# Mutating an antibody against a 4Fe-4S dicluster protein

Our target is a bacterial 4Fe-4S dicluster domain-containing protein: MSAVPATSAGVDPSVPCAPEPGRVRPSVDPDRCEAKGDCVRVCPYGVFEIRPVDADVRAGMSWRGRLKSWVHGGRQAQVVAADRCHACGLCVRSCPEQAIRLLPAAT

Our starting antibody Fv, with heavy and light chains each numbered sequentially, is: VH: EVQLVESGGGLVQPGGSLRLSCAASGFTIGGAIMNWVRQAPGKGLEWVSYISLYRGSTYYADSVKGRFTISRDNAKNSLYLQMNSLRAEDTAVYYCAREAYYGPYYSPDDSRAYWGQGTLVTVSS VL: DIVMTQSPLSLPVTPGEPASISCRSSQSVYDSDVVYLLDWYLQKPGQSPQLLIYLISNRASGVPDRFSGSGSGTDFTLKISRVEAEDVGVYYCMQRQYPSTFGQGTRLEIK

Computed backbone of the complex, before any changes:
């Protein structure tokens, strides 16, 4: 069986992902995230983007998280397409700050 | 074909050091999550360390933190485990293992978790 | 570290009969609703481990459909609908959410 490039199919079979999306959603801990972009780079389904921290998110952060955010330019990884998540685990296992966990899909 | 070949095991005294090597072929080591897993004689599997793809962030079991260092050399397509301050409880067969992932390209062989045959480390007086 | 506890640790089975292996994770107080990245491995006598099930319930390539995985929260189960002689070995669950932890292993034997 020939390999199918990830860009042509949107699914990379060499990644041990669930066959269907939507079983879980990733969650980024804003107090731990340092916006290094590993989650964007490793996710084959485009679930994350690096974006400025929203005011609501900043208001709910710890004082240590706000200091980290200020040091890193006020940006973090944001989940922009949770419905595309196939529970691959690459984002969890590749995050240098261990800021990402998988949660049950939202209802 | 994917192969992982460990080397560098042997007999060493407590407090000594060893460097294990794992030569990878059939894939690019920097595009995979690579693990060291050990198995003491007659015992179960114990995860030791992994290094993430691309950036190469490193993670360690509590039992080896501060004593062991995982690294890779992409030019040699090789994974390493530097083991310092060795103790009797570090005696085990050490496996190099590729997590079931291989970059953006698909192949049935690339979707499998791959393990080497292991290299024995014995820490004894 | 997250502890993975398997039961039973020894599992003698008559050929053709079903088998069931349980795996339970210790639970982080900070992440009680986390969905675990939970895999199952088989180590046959004299061999390196091989992946059976990934992400709780997905069979790896080439794994017979008599193997199935299930679970949620902190409790997970591997089932073999009809044990065959080739199934002997040690079964490990493994979580890869908090870096990685194997269970103690369950030794499956033909009696």
């Amino acid at each position: 069986m020939s390999a199918v490039p990830a860009t042509s199919a949107g699914v990379d079979p060499s990644v041990p992902c669930a066959p269907e999306p939507g079983r879980v959603r990733p969650s980024v801990d804003p107090d731990r995230c340092e916006a290094k972009g590993d989650c964007v780079r490793v996710c084959p389904y485009g679930v994350f983007e690096i974006r400025p921290v929203d005011a609501d998110v900043r208001a709910g952060m710890s004082w240590r998280g706000r200091l980290k955010s200020w040091v890193h330019g006020g940006r973090q990884a944001q989940v922009v397409a949770a419905d595309r998540c196939h529970a691959c685990g690459l984002c969890v296992r590749s995050c240098p700050e261990q800021a990402i966990r998988l949660l049950p899909a939202a209802t | 074909e994917v192969q992982l070949v460990e080397s560098g095991g042997g007999l060493v005294q407590p407090g000594g050091s060893l460097r294990l090597s794992c030569a990878a072929s059939g894939f690019t080591i920097g595009g995979a999550i690579m693990n060291w897993v050990r198995q003491a004689p007659g015992k179960g599997l114990e995860w030791v360390s992994y290094i993430s793809l691309y950036r190469g962030s490193t993670y360690y079991a509590d039992s080896v933190k501060g004593r062991f260092t995982i690294s890779r050399d992409n030019a040699k397509n090789s994974l390493y485990l530097q083991m310092n301050s060795l103790r009797a409880e570090d005696t085990a067969v050490y496996y190099c293992a590729r997590e079931a992932y291989y970059g953006p390209y698909y192949s049935p062989d690339d979707s499998r978790a791959y393990w080497g045959q292991g290299t024995l480390v014995t820490v004894s007086s | 570290d997250i502890v993975m506890t398997q039961s039973p640790l020894s599992l003698p089975v008559t050929p053709g009969e079903p088998a069931s292996i349980s795996c339970r994770s210790s639970q982080s107080v900070y992440d009680s609703d986390v969905v675990y990245l939970l895999d199952w491995y088989l180590q046959k006598p004299g061999q390196s481990p091989q992946l059976l099930i990934y992400l709780i319930s997905n069979r790896a390539s080439g794994v017979p459909d008599r193997f199935s995985g299930s679970g949620s929260g902190t409790d997970f189960t591997l089932k073999i609908s009809r044990v065959e002689a080739e199934d002997v070995g040690v079964y490990y669950c493994m979580q890869r959410q908090y870096p990685s932890t194997f269970g103690q292993g369950t030794r499956l034997e033909i009696k």

Every structure and outcome here is a computational prediction, not a laboratory measurement.

## Heavy Y50G + Y54S + light L37F + L55F

Predicted affinity falls sharply after heavy Y50G + Y54S + light L37F + L55F. In the parent, our best design so far, heavy Y50 lies against target R93 and hydrogen-bonds to its backbone, while heavy Y54 covers target R41 and V42. The mutant removes both rings and enlarges leucines that already fit against the target. It has no reliable bound structure, so we cannot assign blame.

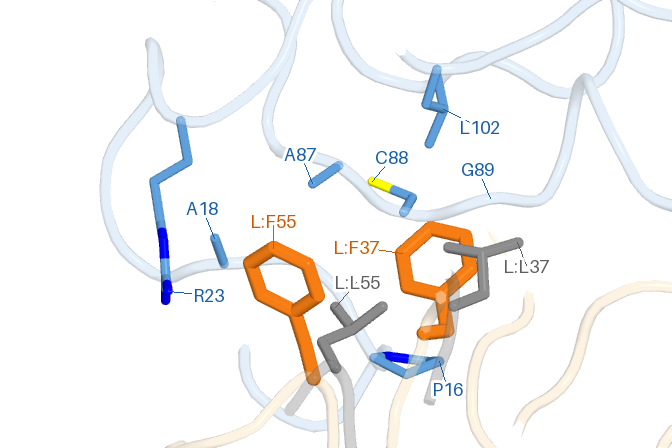
Light L37F + L55F near target A87, G89 and L102, with old side chains gray, new ones orange and target residues blue. Dashes in these pictures mark polar contacts in a single prediction; some don't hold up in repeat predictions, and the text doesn't count them.

## Heavy Y50H + light Y30L + S57T + Q97G

With heavy Y50H + light Y30L + S57T + Q97G, modelled binding weakens greatly, and no dependable complex forms. The original light residues only graze the target. We might suspect that histidine cannot match tyrosine's reach toward target R93, although glycine could also loosen light CDR3.

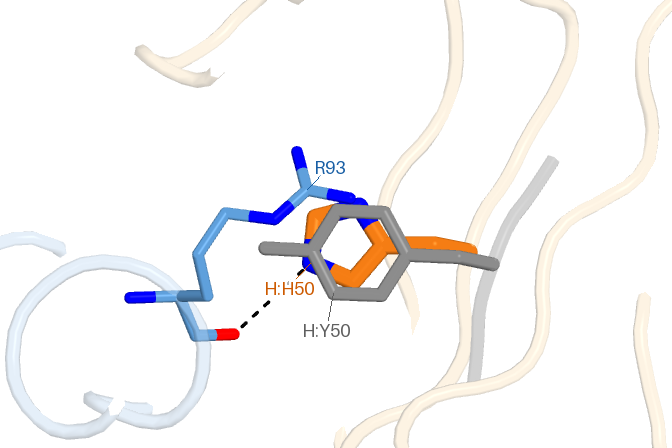
Heavy Y50H beside target R93.

## Heavy E99T + Y102H + light D33Y + Q97I

Set against the parent, heavy E99T + Y102H + light D33Y + Q97I is far inferior in predicted binding. Heavy E99 normally forms a salt bridge with target R93, which neutral threonine cannot do. That is a plausible cause, but the mutant's placement is too uncertain to check.

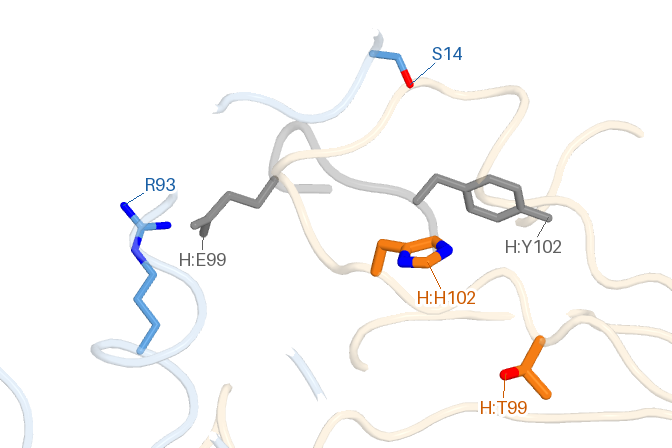
Heavy E99T + Y102H with target S14 and R93.

## Light L55M + Q97Y

Computed affinity drops steeply following light L55M + Q97Y. Light L55 rests on target C17 and A87, while light Q97 skims target V92 and I100 through L102. Longer or bulkier side chains may not fit here, though we have no trustworthy complex to show it.

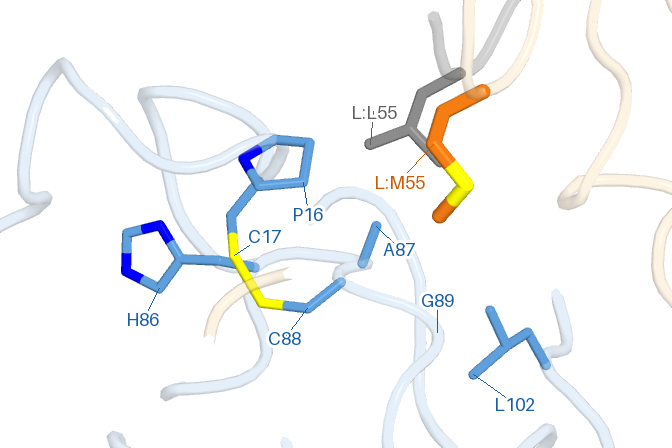
Light L55M near target C17, H86 and A87.

## Heavy N35M + Y102D

With heavy N35M + Y102D, predicted binding weakens severely. In the parent, heavy N35 just brushes target R93, and heavy Y102 has no persistent partner. The mutant cannot be placed reliably, and those sparse contacts do not explain why. Our parent is still the starting design.

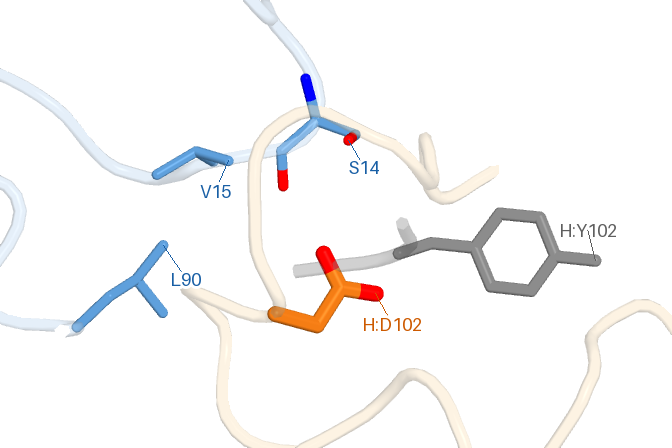
Heavy Y102D, overlaid on the parent's pose, with target S14, V15 and L90.

## Heavy S111P + light Y30F + S32E + P99L

Compared with the parent, heavy S111P + light Y30F + S32E + P99L is predicted to bind better. Light F30 now leans on target R101, and light E32 reaches target L103. Light L99 keeps the hydrogen bond to target R93, which uses the antibody's backbone, while heavy P111 only grazes target V15.

Light V34 loses target R101 and light L37 loses target V92, but a close approach of positive charges, light R96 and target R93, also disappears. New packing and reduced repulsion may both help. We carry all four mutations forward.

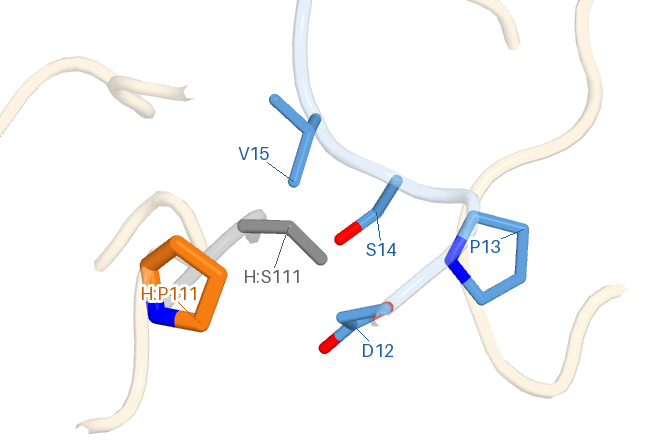
Heavy S111P alongside target D12 through V15.

## Heavy Y50E + light A60L

Against this new parent, expected affinity decreases greatly after heavy Y50E + light A60L. An acid near target R93 sounds attractive, yet no convincing complex emerges. Light A60 is peripheral, so the likelier explanation, consistent with the glycine and histidine mutants, is the loss of heavy Y50's combined packing and hydrogen bonding.

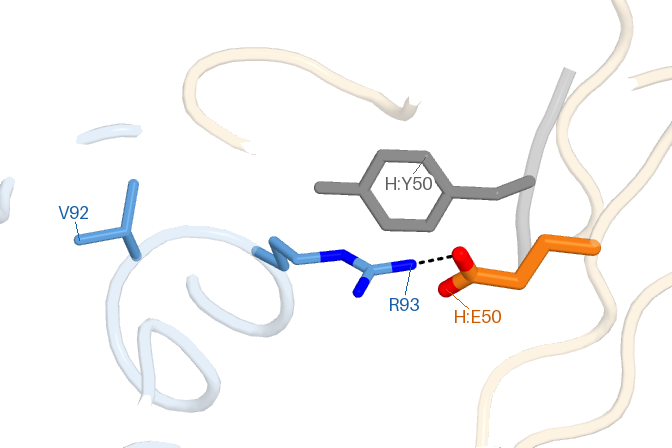
Heavy Y50E beside target V92 and R93.

## Light F30D + L99S

With light F30D + L99S, predicted binding holds steady. Light D30 scarcely reaches target R101 despite its opposite charge, and light S99 loses the backbone bond to target R93. Meanwhile, light Y98 bonds to the backbone of target Q98, and heavy S57 meets target P96. Gains and losses may cancel, and we keep the parent.

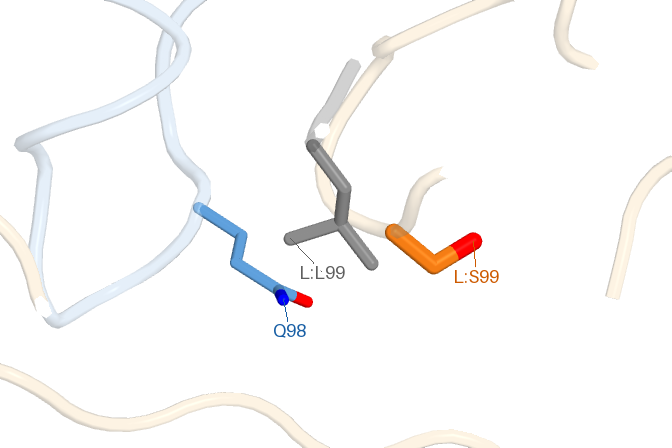
Light L99S with target Q98.

## Heavy R55F + Y59M

The heavy R55F + Y59M mutant is inferior to the parent in modelled binding. Phenylalanine still touches target D38, but gives up arginine's salt bridge to it and the hydrogen bond to target K36's backbone. Methionine stays against target Q98 but loses tyrosine's bond to target C95's backbone. Packing alone seems a poor substitute for these polar interactions.

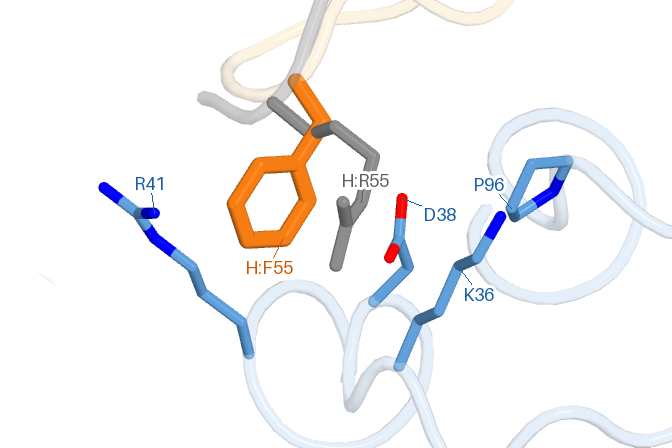
Heavy R55F among target K36, D38 and P96.

## Heavy R55S + Y106F + P111F + light I56L

Predicted affinity decreases following heavy R55S + Y106F + P111F + light I56L. Short, neutral heavy S55 hardly reaches target D38, the salt bridge and the bond to target K36 disappear, and the antibody shifts. The other mutated positions have little contact, so the missing arginine is again our suspect.

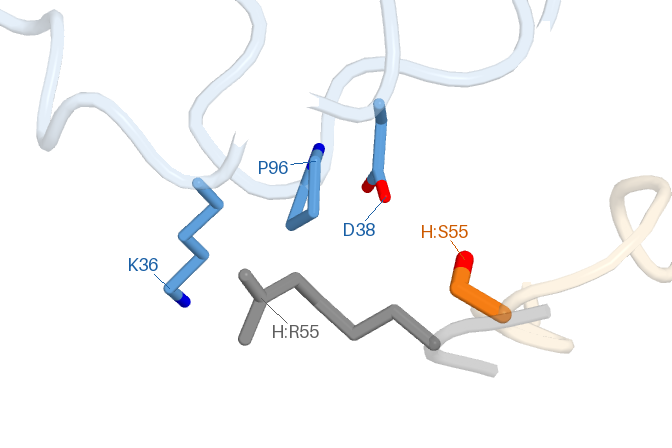
Heavy R55S with target K36, D38 and P96.

## Light F30L + Y98G

With light F30L + Y98G, computed binding weakens. Light L30 leaves target R101, although light D33 gains a salt bridge there. The backbone bond to target R93 passes from light L99 to G98. Since an earlier mutant tolerates losing light F30, the cost may come from replacing a bulky tyrosine with flexible glycine.

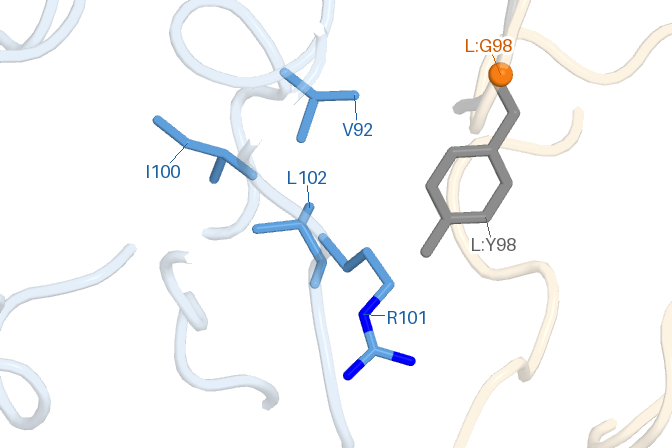
Light Y98G near target V92, R101 and L102.

## Heavy S57Y + E99R + D109E + light N58F

Beside the parent, heavy S57Y + E99R + D109E + light N58F is a far poorer predicted binder, with no settled position on the target. Heavy E99R turns the salt-bridge partner of target R93 into another positive charge. Repulsion is a reasonable inference, though the accompanying mutations could contribute.

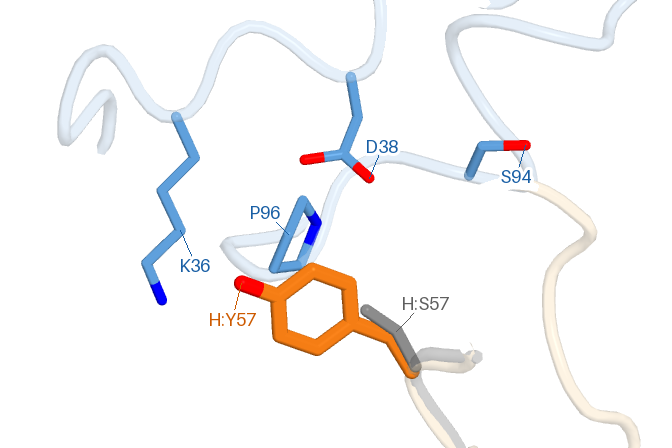
Heavy S57Y, overlaid on the parent's pose, near target S94 and P96.

## Heavy I33Y + G103M

Modelled affinity declines after heavy I33Y + G103M. Tyrosine preserves isoleucine's contact with target R93 and adds hydrogen bonds to target S94 and the L90 backbone, while methionine finds no steady partner. However, heavy E99 stops packing against target R93, light R96 brings its like charge closer, and light Y54 loses its bond to target V15. The larger residues may disturb more than they add.

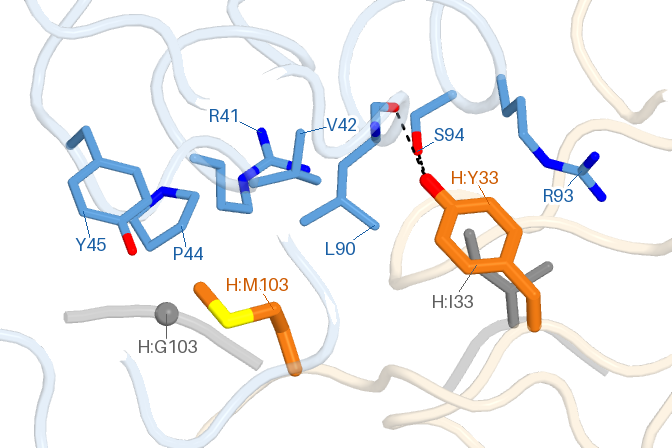
Heavy I33Y + G103M with target P44, L90, R93 and S94.

## Heavy S57E + light Y54F

With heavy S57E + light Y54F, binding is expected to weaken. Light Y54, a framework residue, hydrogen-bonds to the backbone of target P13 and V15. Phenylalanine still lies along that loop but lacks the hydroxyl. Heavy E57 takes up contact with target P96 as heavy R55 loses it, so either mutation could be responsible.

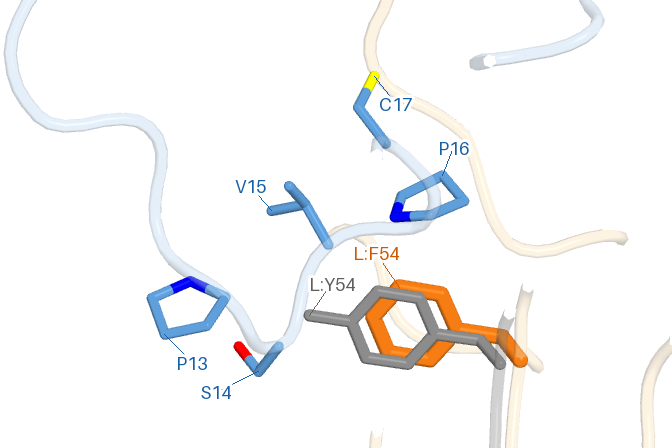
Light Y54F along target P13 through C17.

## Heavy D110N + light N58Y

Set against the parent, heavy D110N + light N58Y is far superior in predicted binding. Where asparagine only skims the surface, light Y58 spreads its ring over target A18, P19 and R23 and hydrogen-bonds to that arginine. Heavy position 110, previously without a steady partner, now bonds through its backbone to target S14.

The antibody also shifts. Heavy Y101 trades target L90 for a backbone bond with target S14, and heavy Y102 settles onto target V42 and P44. This broader hold plausibly explains the gain, though we cannot divide the credit. Both mutations join the parent.

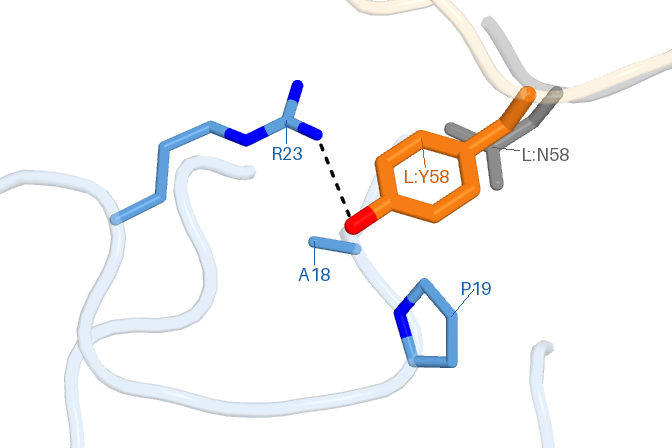
Light N58Y with target A18, P19 and R23.

## Heavy S57R + Y105D + Y106F + light L55T

Relative to that parent, predicted affinity decreases after heavy S57R + Y105D + Y106F + light L55T. Heavy R57 gains a salt bridge with target D38, but the antibody shifts, and heavy R55 and Y59 lose packing. Heavy F106 moves from target D12 to P13, and heavy D105 finds no partner. Light T55 gives up leucine's fit against target C17, A18 and A87 and its backbone bond to target R23. These losses apparently outweigh the new bridge.

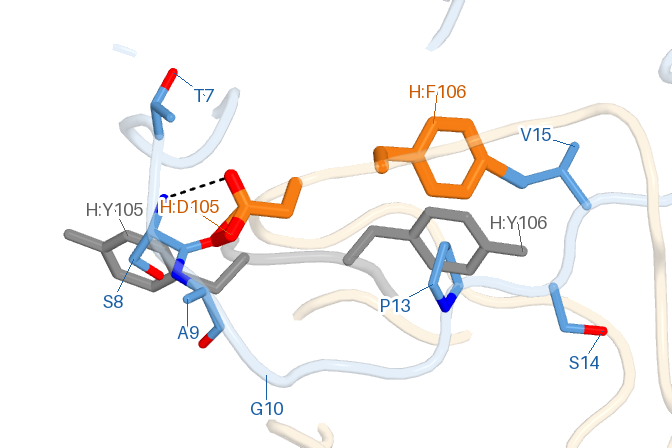
Heavy Y105D + Y106F near target T7 through G10 and P13, with the parent overlaid on the new pose.

## Heavy Y50W + light F30D + D33Y + R96D

With heavy Y50W + light F30D + D33Y + R96D, modelled binding weakens drastically, leaving no credible complex. In the parent, heavy Y50 and light R96 both press against target R93. Tryptophan may crowd that site, and aspartate, despite its complementary charge, may be too short to replace arginine's packing. Neither effect is isolated.

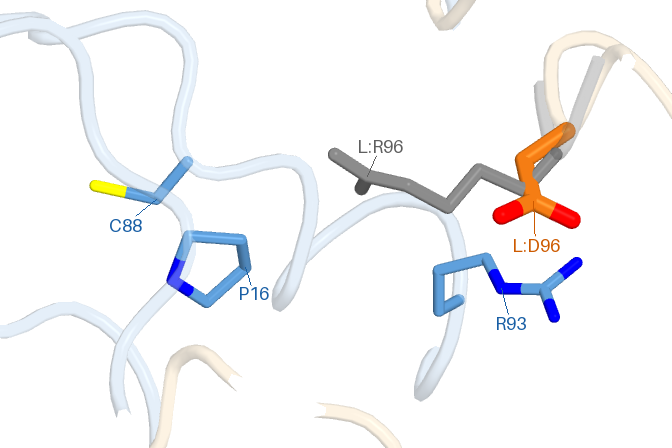
Light R96D, overlaid on the parent's pose, with target P16, C88 and R93.

## Heavy D110N + S111P + light Y30F + S32E + N58Y + P99L

Our best design carries these six mutations and is predicted to bind far better than the start, with moderate confidence in its interface.

Its sequence is: VH: EVQLVESGGGLVQPGGSLRLSCAASGFTIGGAIMNWVRQAPGKGLEWVSYISLYRGSTYYADSVKGRFTISRDNAKNSLYLQMNSLRAEDTAVYYCAREAYYGPYYSPDNPRAYWGQGTLVTVSS VL: DIVMTQSPLSLPVTPGEPASISCRSSQSVFDEDVVYLLDWYLQKPGQSPQLLIYLISYRASGVPDRFSGSGSGTDFTLKISRVEAEDVGVYYCMQRQYLSTFGQGTRLEIK

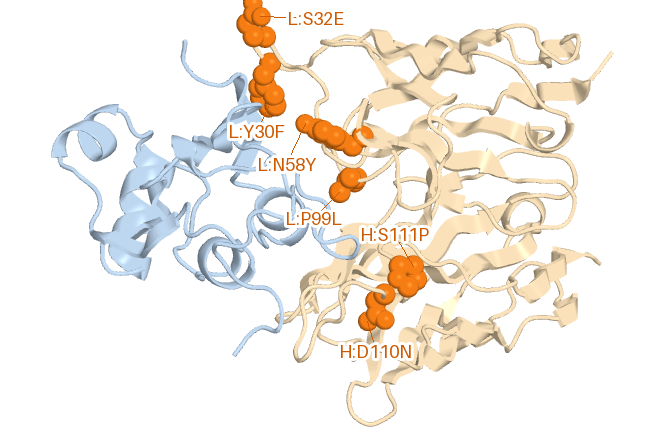
The final complex, with the target pale blue, the antibody pale orange and side chains that differ from the start as orange spheres.

So what does this target want? Because the mutations come in groups, our answer for each position is an inference. The predictions favor enclosing target R93 with a tyrosine at heavy 50, an acid at heavy 99, a compact hydrophobic residue at heavy 33 and backbone bonds from light CDR3. Nearby, they favor heavy R55 pairing with target D38, and heavy Y59 bonding to the target's backbone.

They also favor extending the hold across target S14 through R23, with tyrosines at light 54 and 58, leucine at light 55 and neutral asparagine at heavy 110. Light 30 and 99 appear more forgiving.

They disfavor stripping polar groups from these anchors, adding bulk around target R93, and replacing light Q97 or Y98, however slight their contacts look. A new hydrogen bond or salt bridge seems to help predicted binding only when the existing anchors survive it.